# Mutating a minibinder against the UPF0311 protein WYH_01191

The target, UPF0311 protein WYH_01191 from Alphaproteobacteria: MTDSTQPAFKTCDHPFAPQMEFAFTVDIDLTRPVWVEPSSMGSTRAGIWAAQGTFEGPRIKGRVLPMSGGDFPLLRPNGVIDFDARYFLEADDGTVIYLQSRGYRWAEGDAMERMARNEPVAHDEYYMRVSPKFDVPEGPHDWLGKHIFIGVAEKLPQANRIHYFKVL

The starting design, an 82-residue minibinder: GKTAYFKVDGYPAAADIKKNGNAYLQYSPLASDETELAVAEKLAKQFEKEEGKKYKMLSFKVEPRENDGETWKHYEVFLKPA

Modelled complex:
């Protein structure tokens, strides 16, 4: 599990280092943001809805329920986007799944400015990670409701693509 | 890995270049009458000029998007060294 080309990241040697299993990828089309400027919380808040989307993985696939929710992040003074998302998925079998997700996006250089202009940004130029929590009925998909997940996200123009991994 | 930024037809493009030399390109122009393959090949050709080396296209994906009455297309092009 050690990547010899990653000199600063030797934590994989730790005896309790977590293992991950790929779960599914979601592709989400986003609305244009609306703003609370300033937020009463001392920053700027955005509202960005999940207009539509799809998700697919080895065990589950389906769609993002259109306009079922969104992300309402704080834009912190230090430049970090502090995610606060809530929306719904529907699996192909009709199962409705609610999710809440927190996380962060930040970058050095001008990557955040390019993202704000809906320009492509190379994914090695920014940090975008989320921690989803799923609410799902008992049944074929209930593994979503009893494991921790980490999301590795790509910021695309007016869209997000998020790769979810189950912590084993 | 390393990154690069360049322009094609006035629109910004971005590249992620892996240690094995494979490259992943992104490019989001307004929709045009050109075929999607022609646009992907133009993107790859400009990247070859920027890097000074030749590539073969493994695949590409295109996703149309609407914004303020305009249609634009997001290209993702996957290359390996020739």
């Amino acid at each position: 599990m050690t990547d010899s080309t990653q000199p600063a990241f030797k934590t994989c040697d730790h005896p309790f280092a977590p293992q991950m299993e790929f779960a599914f990828t979601v592709d989400i089309d986003l609305t244009r943001p609306v703003w609370v400027e300033p937020s009463s919380m001392g920053s700027t808040r955005a509202g960005i809805w999940a207009a539509q989307g799809t998700f697919e993985g080895p065990r589950i696939k389906g769609r993002v329920l259109p306009m079922s929710g969104g992300d309402f992040p704080l834009l912190r003074p230090n430049g970090v986007i502090d995610f606060d998302a809530r929306y719904f998925l529907e699996a192909d079998d009709g199962t409705v799944i609610y999710l809440q997700s927190r996380g962060y996006r930040w970058a050095e250089g001008d990557a955040m400015e390019r993202m704000a202009r809906n320009e492509p940004v190379a994914h090695d130029e920014y940090y975008m990670r989320v921690s989803p929590k799923f609410d799902v009925p008992e049944g074929p998909h209930d593994w979503l409701g009893k494991h921790i997940f980490i999301g590795v996200a790509e910021k695309l123009p007016q869209a997000n693509r998020i790769h979810y991994f189950k912590v084993l | 890995g390393k990154t690069a930024y360049f322009k094609v037809d006035g629109y910004p493009a971005a590249a992620d270049i892996k240690k094995n030399g494979n490259a992943y390109l992104q490019y989001s122009p307004l929709a045009s009458d050109e075929t999607e393959l022609a646009v992907a090949e133009k993107l790859a050709k400009q990247f070859e000029k920027e890097e000074g080396k030749k590539y073969k296209m493994l695949s590409f994906k295109v996703e149309p998007r609407e914004n303020d009455g305009e249609t634009w297309k997001h290209y993702e092009v996957f290359l390996k060294p020739a």

Let's begin with the site. The binder laid its strands against target residues Glu119 to Glu125, a stretch that offered small nonpolar side chains, exposed backbone and several acids. It also reached a second target patch around Pro157, Gln158 and Arg161.

Structures and binding changes alike were computed, not measured, and reflect how a prediction model rated each variant's interface. Each mutant was built from, and compared with, the best design so far, which we'll call the reference.

## R65W

Binder Arg65, on strand 4, formed a salt bridge with target Asp29, and this mutant put tryptophan in its place. Predicted affinity was far lower. The model could not place the binder reliably, so we can only guess that the bulky indole fitted poorly. The starting design remained the reference.

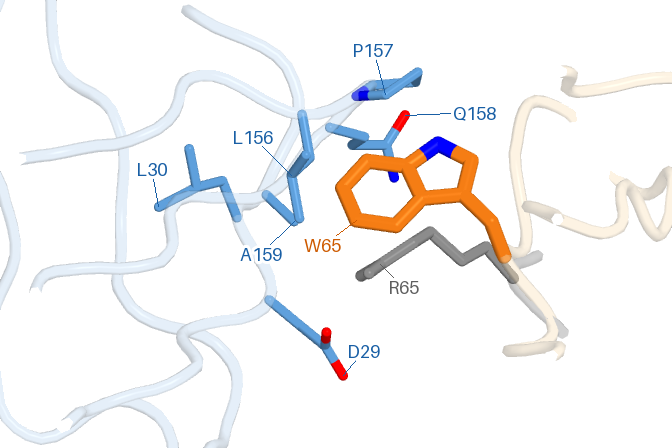
R65W overlaid on the reference pose, with the old side chain gray, the new one orange, and target residues including Asp29, Pro157 and Gln158 blue. The close-ups each come from a single predicted structure, whose polar contacts are dashed; a bond that most other predictions lack is treated as absent in the text.

## A14W

Now take binder Ala14, which rested against target Pro120 and Val121 from strand 2, and make it tryptophan. The result was a much lower predicted affinity, with no dependable structure for the complex. A space that suited a methyl group probably had no room for two fused rings.

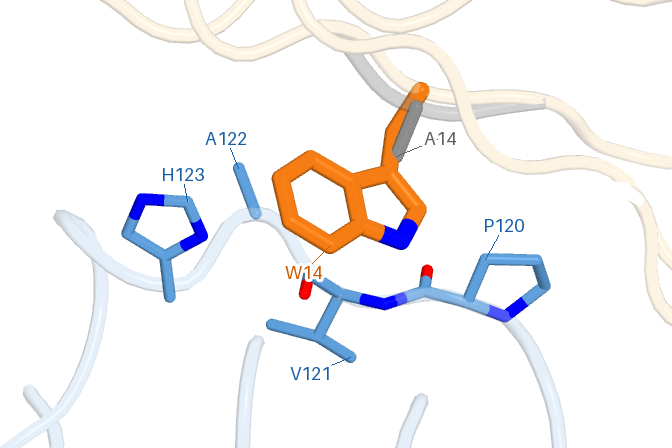
A14W overlaid on the reference pose, beside target Pro120, Val121, Ala122 and His123.

## S28N

Ser28, in a binder loop, only grazed target Pro120 and Pro157. With asparagine there, predicted affinity was higher, and this mutant became the reference.

Asn28 made a hydrogen bond to the backbone of target Asn118, suggesting that its amide spanned a gap that serine's short hydroxyl could not. Other contacts shifted too. Binder Arg65 settled against target Gln158, while binder Thr3 lost its hydrogen bond and packing with target Glu125, and binder Asp68 lost its salt bridge with target Arg32.

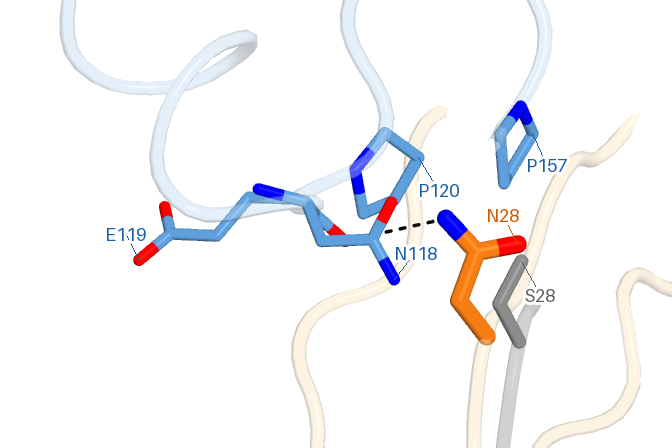
S28N with target Asn118, Glu119, Pro120 and Pro157.

## K2H

On strand 1, binder Lys2 made glancing contact with target Asp124. Changing it to histidine left predicted affinity about the same, so the reference kept lysine. His2 had no consistent target partner, and the original contact had presumably contributed little.

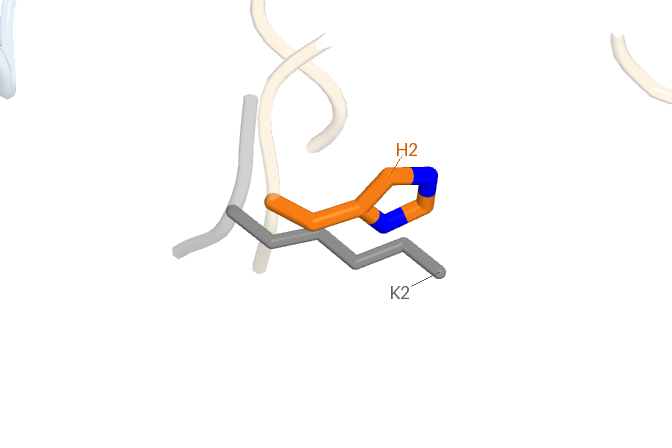
K2H, with no target residue near enough to be drawn.

## R65L

In the reference, binder Arg65 paired with target Asp29, hydrogen-bonded to the backbone of target Pro157 and lay against target Gln158. Leucine in its place gave a far lower predicted affinity and no trustworthy binding arrangement. The short, branched side chain may have given up arginine's contacts without supplying a useful replacement.

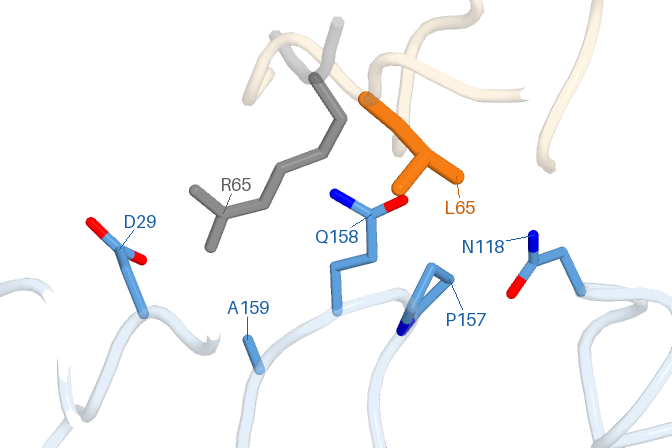
R65L with target Asp29, Asn118, Pro157 and Gln158.

## E76V

Here valine replaced binder Glu76, a strand 5 residue that formed a salt bridge with target Arg161 while sitting near the like charge of target Glu154. Predicted affinity came out much lower, and the binder's placement became uncertain. The salt bridge was probably worth more than any relief from repulsion between the two acids.

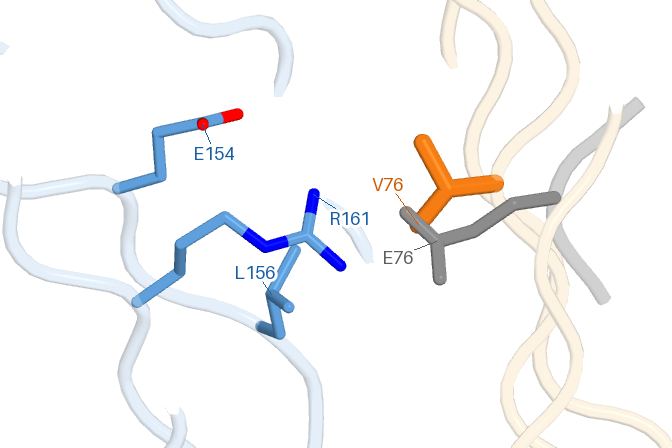
E76V with target Glu154, Leu156 and Arg161.

## N28E

Back in the loop, binder Asn28, with its hydrogen bond to the backbone of target Asn118, became glutamate. This mutant fell far below the reference in predicted affinity, and its contacts could not be read reliably. Glutamate is longer, charged and unable to donate a hydrogen bond from its side chain, so it would be a poor substitute if the partner was a backbone carbonyl.

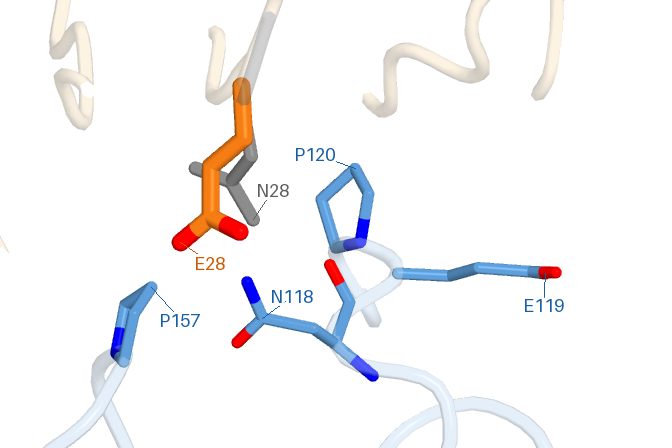
N28E overlaid on the reference pose, near target Asn118, Glu119 and Pro120.

## Q26Y

Binder Gln26, on strand 3, leaned on target Pro120 and hydrogen-bonded to the backbone of target Val121. What did tyrosine do here? It lowered predicted affinity sharply, leaving no convincing model of the complex. A rigid aromatic ring probably could not reproduce the flexible amide's backbone bond in the same space.

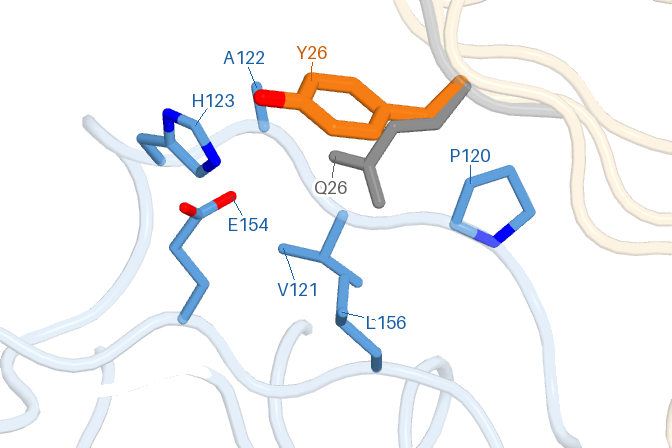
Q26Y overlaid on the reference pose, near target Pro120, Val121, His123 and Leu156.

## R65F

Phenylalanine then replaced binder Arg65, the residue in contact with target Asp29, Pro157 and Gln158. Predicted affinity was higher, and R65F joined S28N in the reference.

Phe65 packed against target Asn118 and Pro157, and binder Asn28 gained contact with target Pro120. So the salt bridge to target Asp29 was dispensable in this model. Aromatic faces often sit well against proline, and a phenyl ring may have fitted where leucine offered too little surface and tryptophan too much bulk. Remember, though, that tryptophan was tested without S28N.

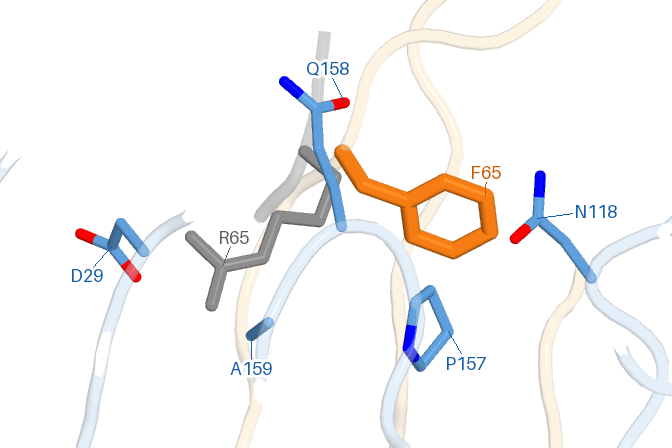
R65F with target Asp29, Asn118, Pro157 and Gln158.

## A15N

Binder Ala15, on strand 2, only brushed target Ala122. When it became asparagine, predicted affinity was far lower, and the model found no reliable way to seat the binder. That faint contact does not explain so large an effect. Perhaps the bigger, polar side chain disturbed the strand, where binder Ala14 and Asp16 both met the target.

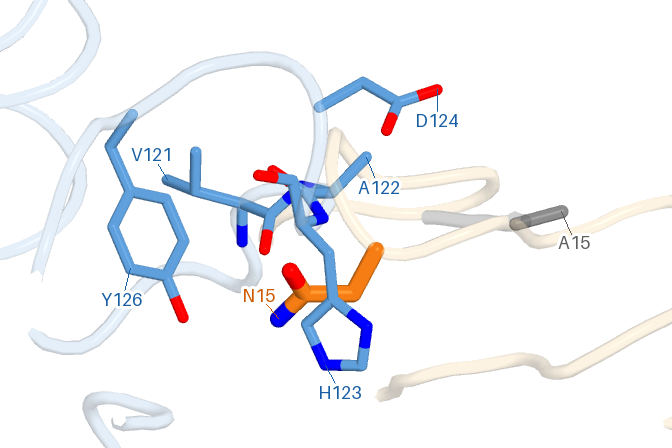
A15N overlaid on the reference pose, near target Val121, Ala122, His123 and Asp124.

## K2N

This mutant exchanged binder Lys2, in marginal contact with target Asp124, for asparagine. Predicted affinity was essentially unchanged, and the reference stood. Asn2 touched target Asp124 just as lightly, and binder Ala14 gained packing against target Val121 without evident benefit. The positive charge at position 2 seemed to matter little.

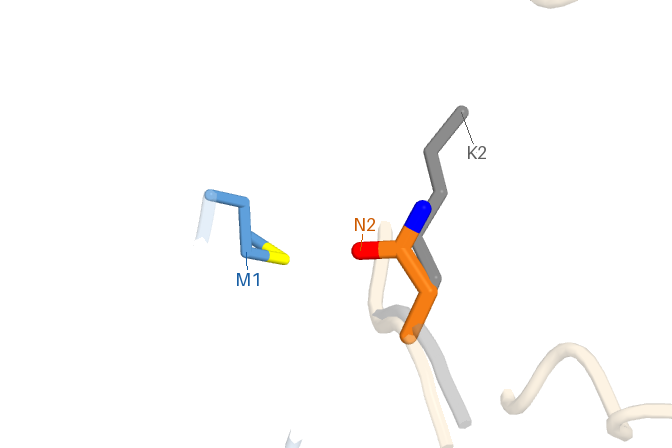
K2N with target Met1.

## A15K

Lysine took the place of binder Ala15, which had scarcely reached target Ala122. A much lower predicted affinity followed, with no well-defined complex. Two larger polar residues had now fared alike here. The contacts again gave no clear cause, although the binder's own fold may have needed something small or nonpolar.

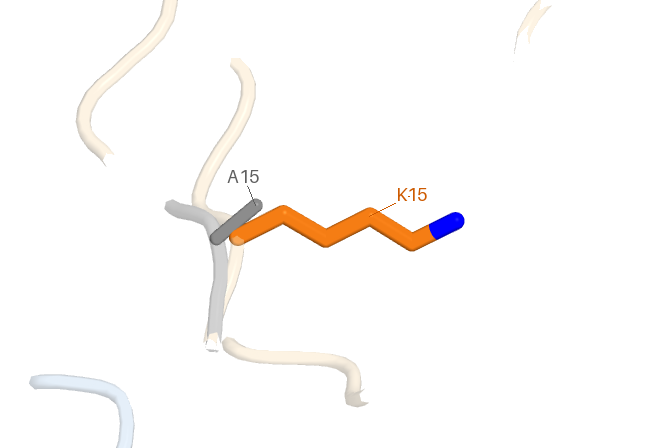
A15K overlaid on the reference pose, with no target residue close enough to show.

## K2R

Arginine preserved the charge of binder Lys2, the residue that skimmed target Asp124. There was no appreciable change in predicted affinity, and lysine stayed. Arg2 held no lasting target contact. With histidine, asparagine and arginine all tolerated, this position appeared to lie outside the working interface.

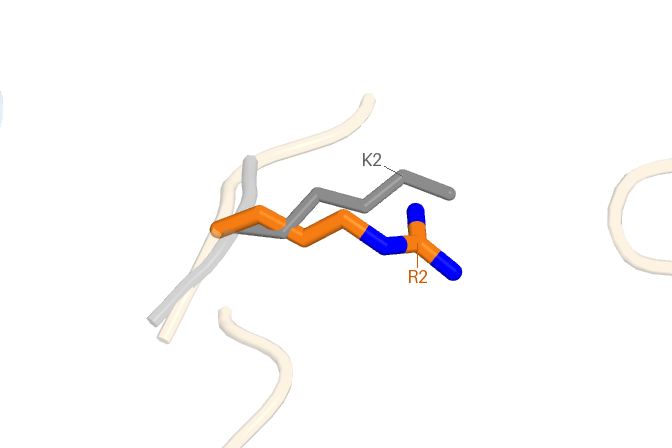
K2R, with no target residue within drawing distance.

## E66L

Binder Glu66, on strand 4, used its backbone to hydrogen-bond with target Gln158. Mutating it to leucine kept predicted affinity roughly level, and the mutation was not carried forward. Leu66 made only slight contact with target Gln158, which suggests that neither the acid nor that hydrogen bond was decisive.

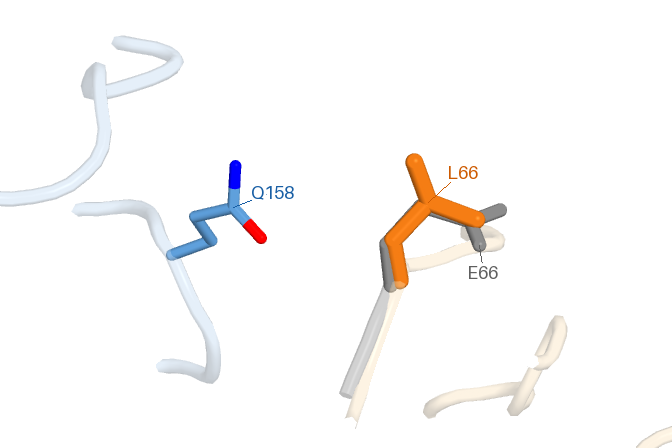
E66L with target Gln158.

## Y24H

On strand 3, binder Tyr24 lay against target His123 and hydrogen-bonded to target Glu154. Histidine brought a smaller polar ring. The mutant about matched the reference in predicted affinity, so tyrosine was retained. His24 only just reached those two target residues, implying that tyrosine's closer contacts added less than we might have expected.

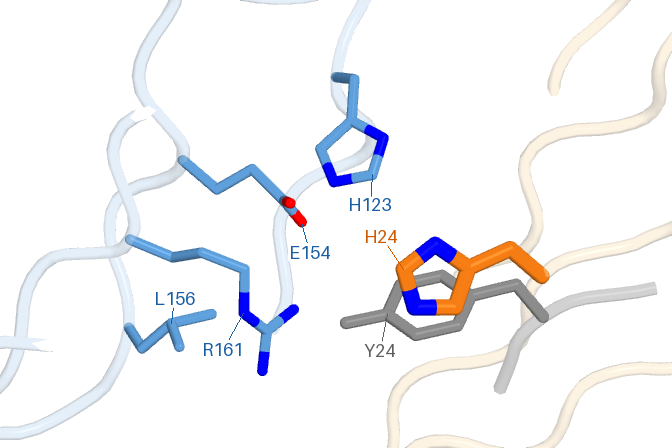
Y24H with target His123, Glu154, Leu156 and Arg161.

## N28G

By now, binder Asn28 both bonded to the backbone of target Asn118 and rested on target Pro120. Glycine removed the side chain altogether. Predicted affinity was much lower, and the binding geometry was left in doubt. Losing those contacts, perhaps along with a floppier loop, was the likely cause. Serine, glutamate and glycine had all ranked below asparagine, pointing to its particular reach and amide chemistry.

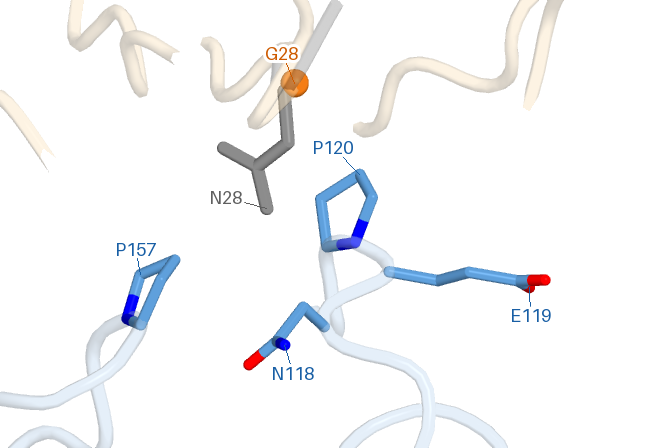
N28G overlaid on the reference pose, near target Asn118, Glu119 and Pro120.

## Y5R

Binder Tyr5, on strand 1, hydrogen-bonded to the target at Arg114, Glu125 and the backbone of Ala122, and also packed against that glutamate. Replacing it with arginine gave a higher predicted affinity, making this mutant the reference.

Arg5 formed a salt bridge with target Asp110 and lay against target Arg114 despite their like charges. Binder Thr3 gained packing against target Asp124 and Glu125, as did binder Ala14 against target Val121. Arginines can sit together when a nearby acid offsets their charge, and the new ion pair and closer packing plausibly outweighed the lost hydrogen bonds.

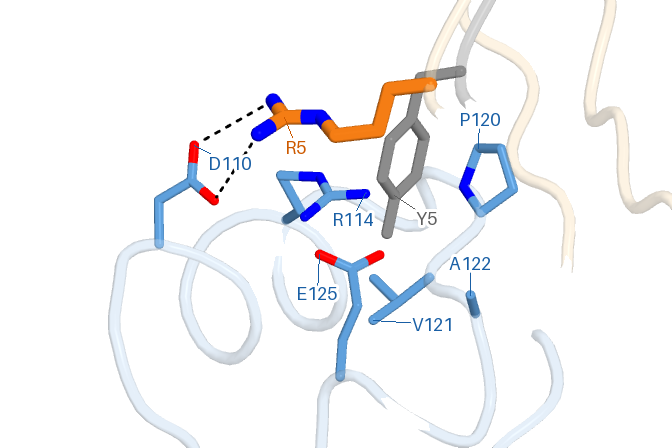
Y5R with target Asp110, Arg114, Ala122 and Glu125.

## Y5R/S28N/R65F

The best design of the series carried Y5R/S28N/R65F: GKTARFKVDGYPAAADIKKNGNAYLQYNPLASDETELAVAEKLAKQFEKEEGKKYKMLSFKVEPFENDGETWKHYEVFLKPA

Its predicted affinity was far higher than that of the starting design, and its interface was modelled with confidence.

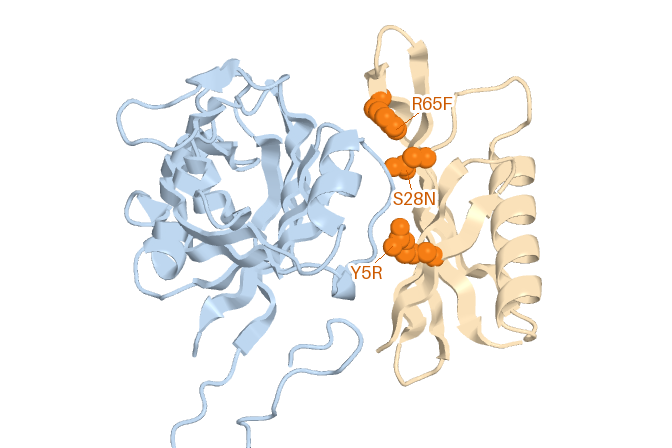
The whole final complex, with the target pale blue, the binder pale orange and the side chains of Y5R/S28N/R65F as orange spheres.

So what did this target want from a binder? The predictions favored a close fit along target Asn118 to Glu125, with polar side chains reaching its backbone. Binder Asn28 and Gln26 supplied amides for target Asn118 and Val121, while the small binder Ala14 nestled against target Pro120, Val121 and Ala122. Binder Asp16 bonded to the backbone of target His123 and Asp124, though no mutant tested its contribution.

Around that core, the predictions favored two charge pairs, binder Arg5 with target Asp110 and binder Glu76 with target Arg161, plus a phenyl ring at binder position 65 against target Asn118 and Pro157. Binder positions 2, 24 and 66 tolerated the substitutions tried, without gain.

The binder changes to avoid, by these predictions, were large aromatics at 14 and 26, larger polar residues at 15, glutamate or glycine at 28, and valine in place of the acid at 76. At 65, leucine and tryptophan both fared poorly, so shape appeared to matter more than hydrophobicity alone.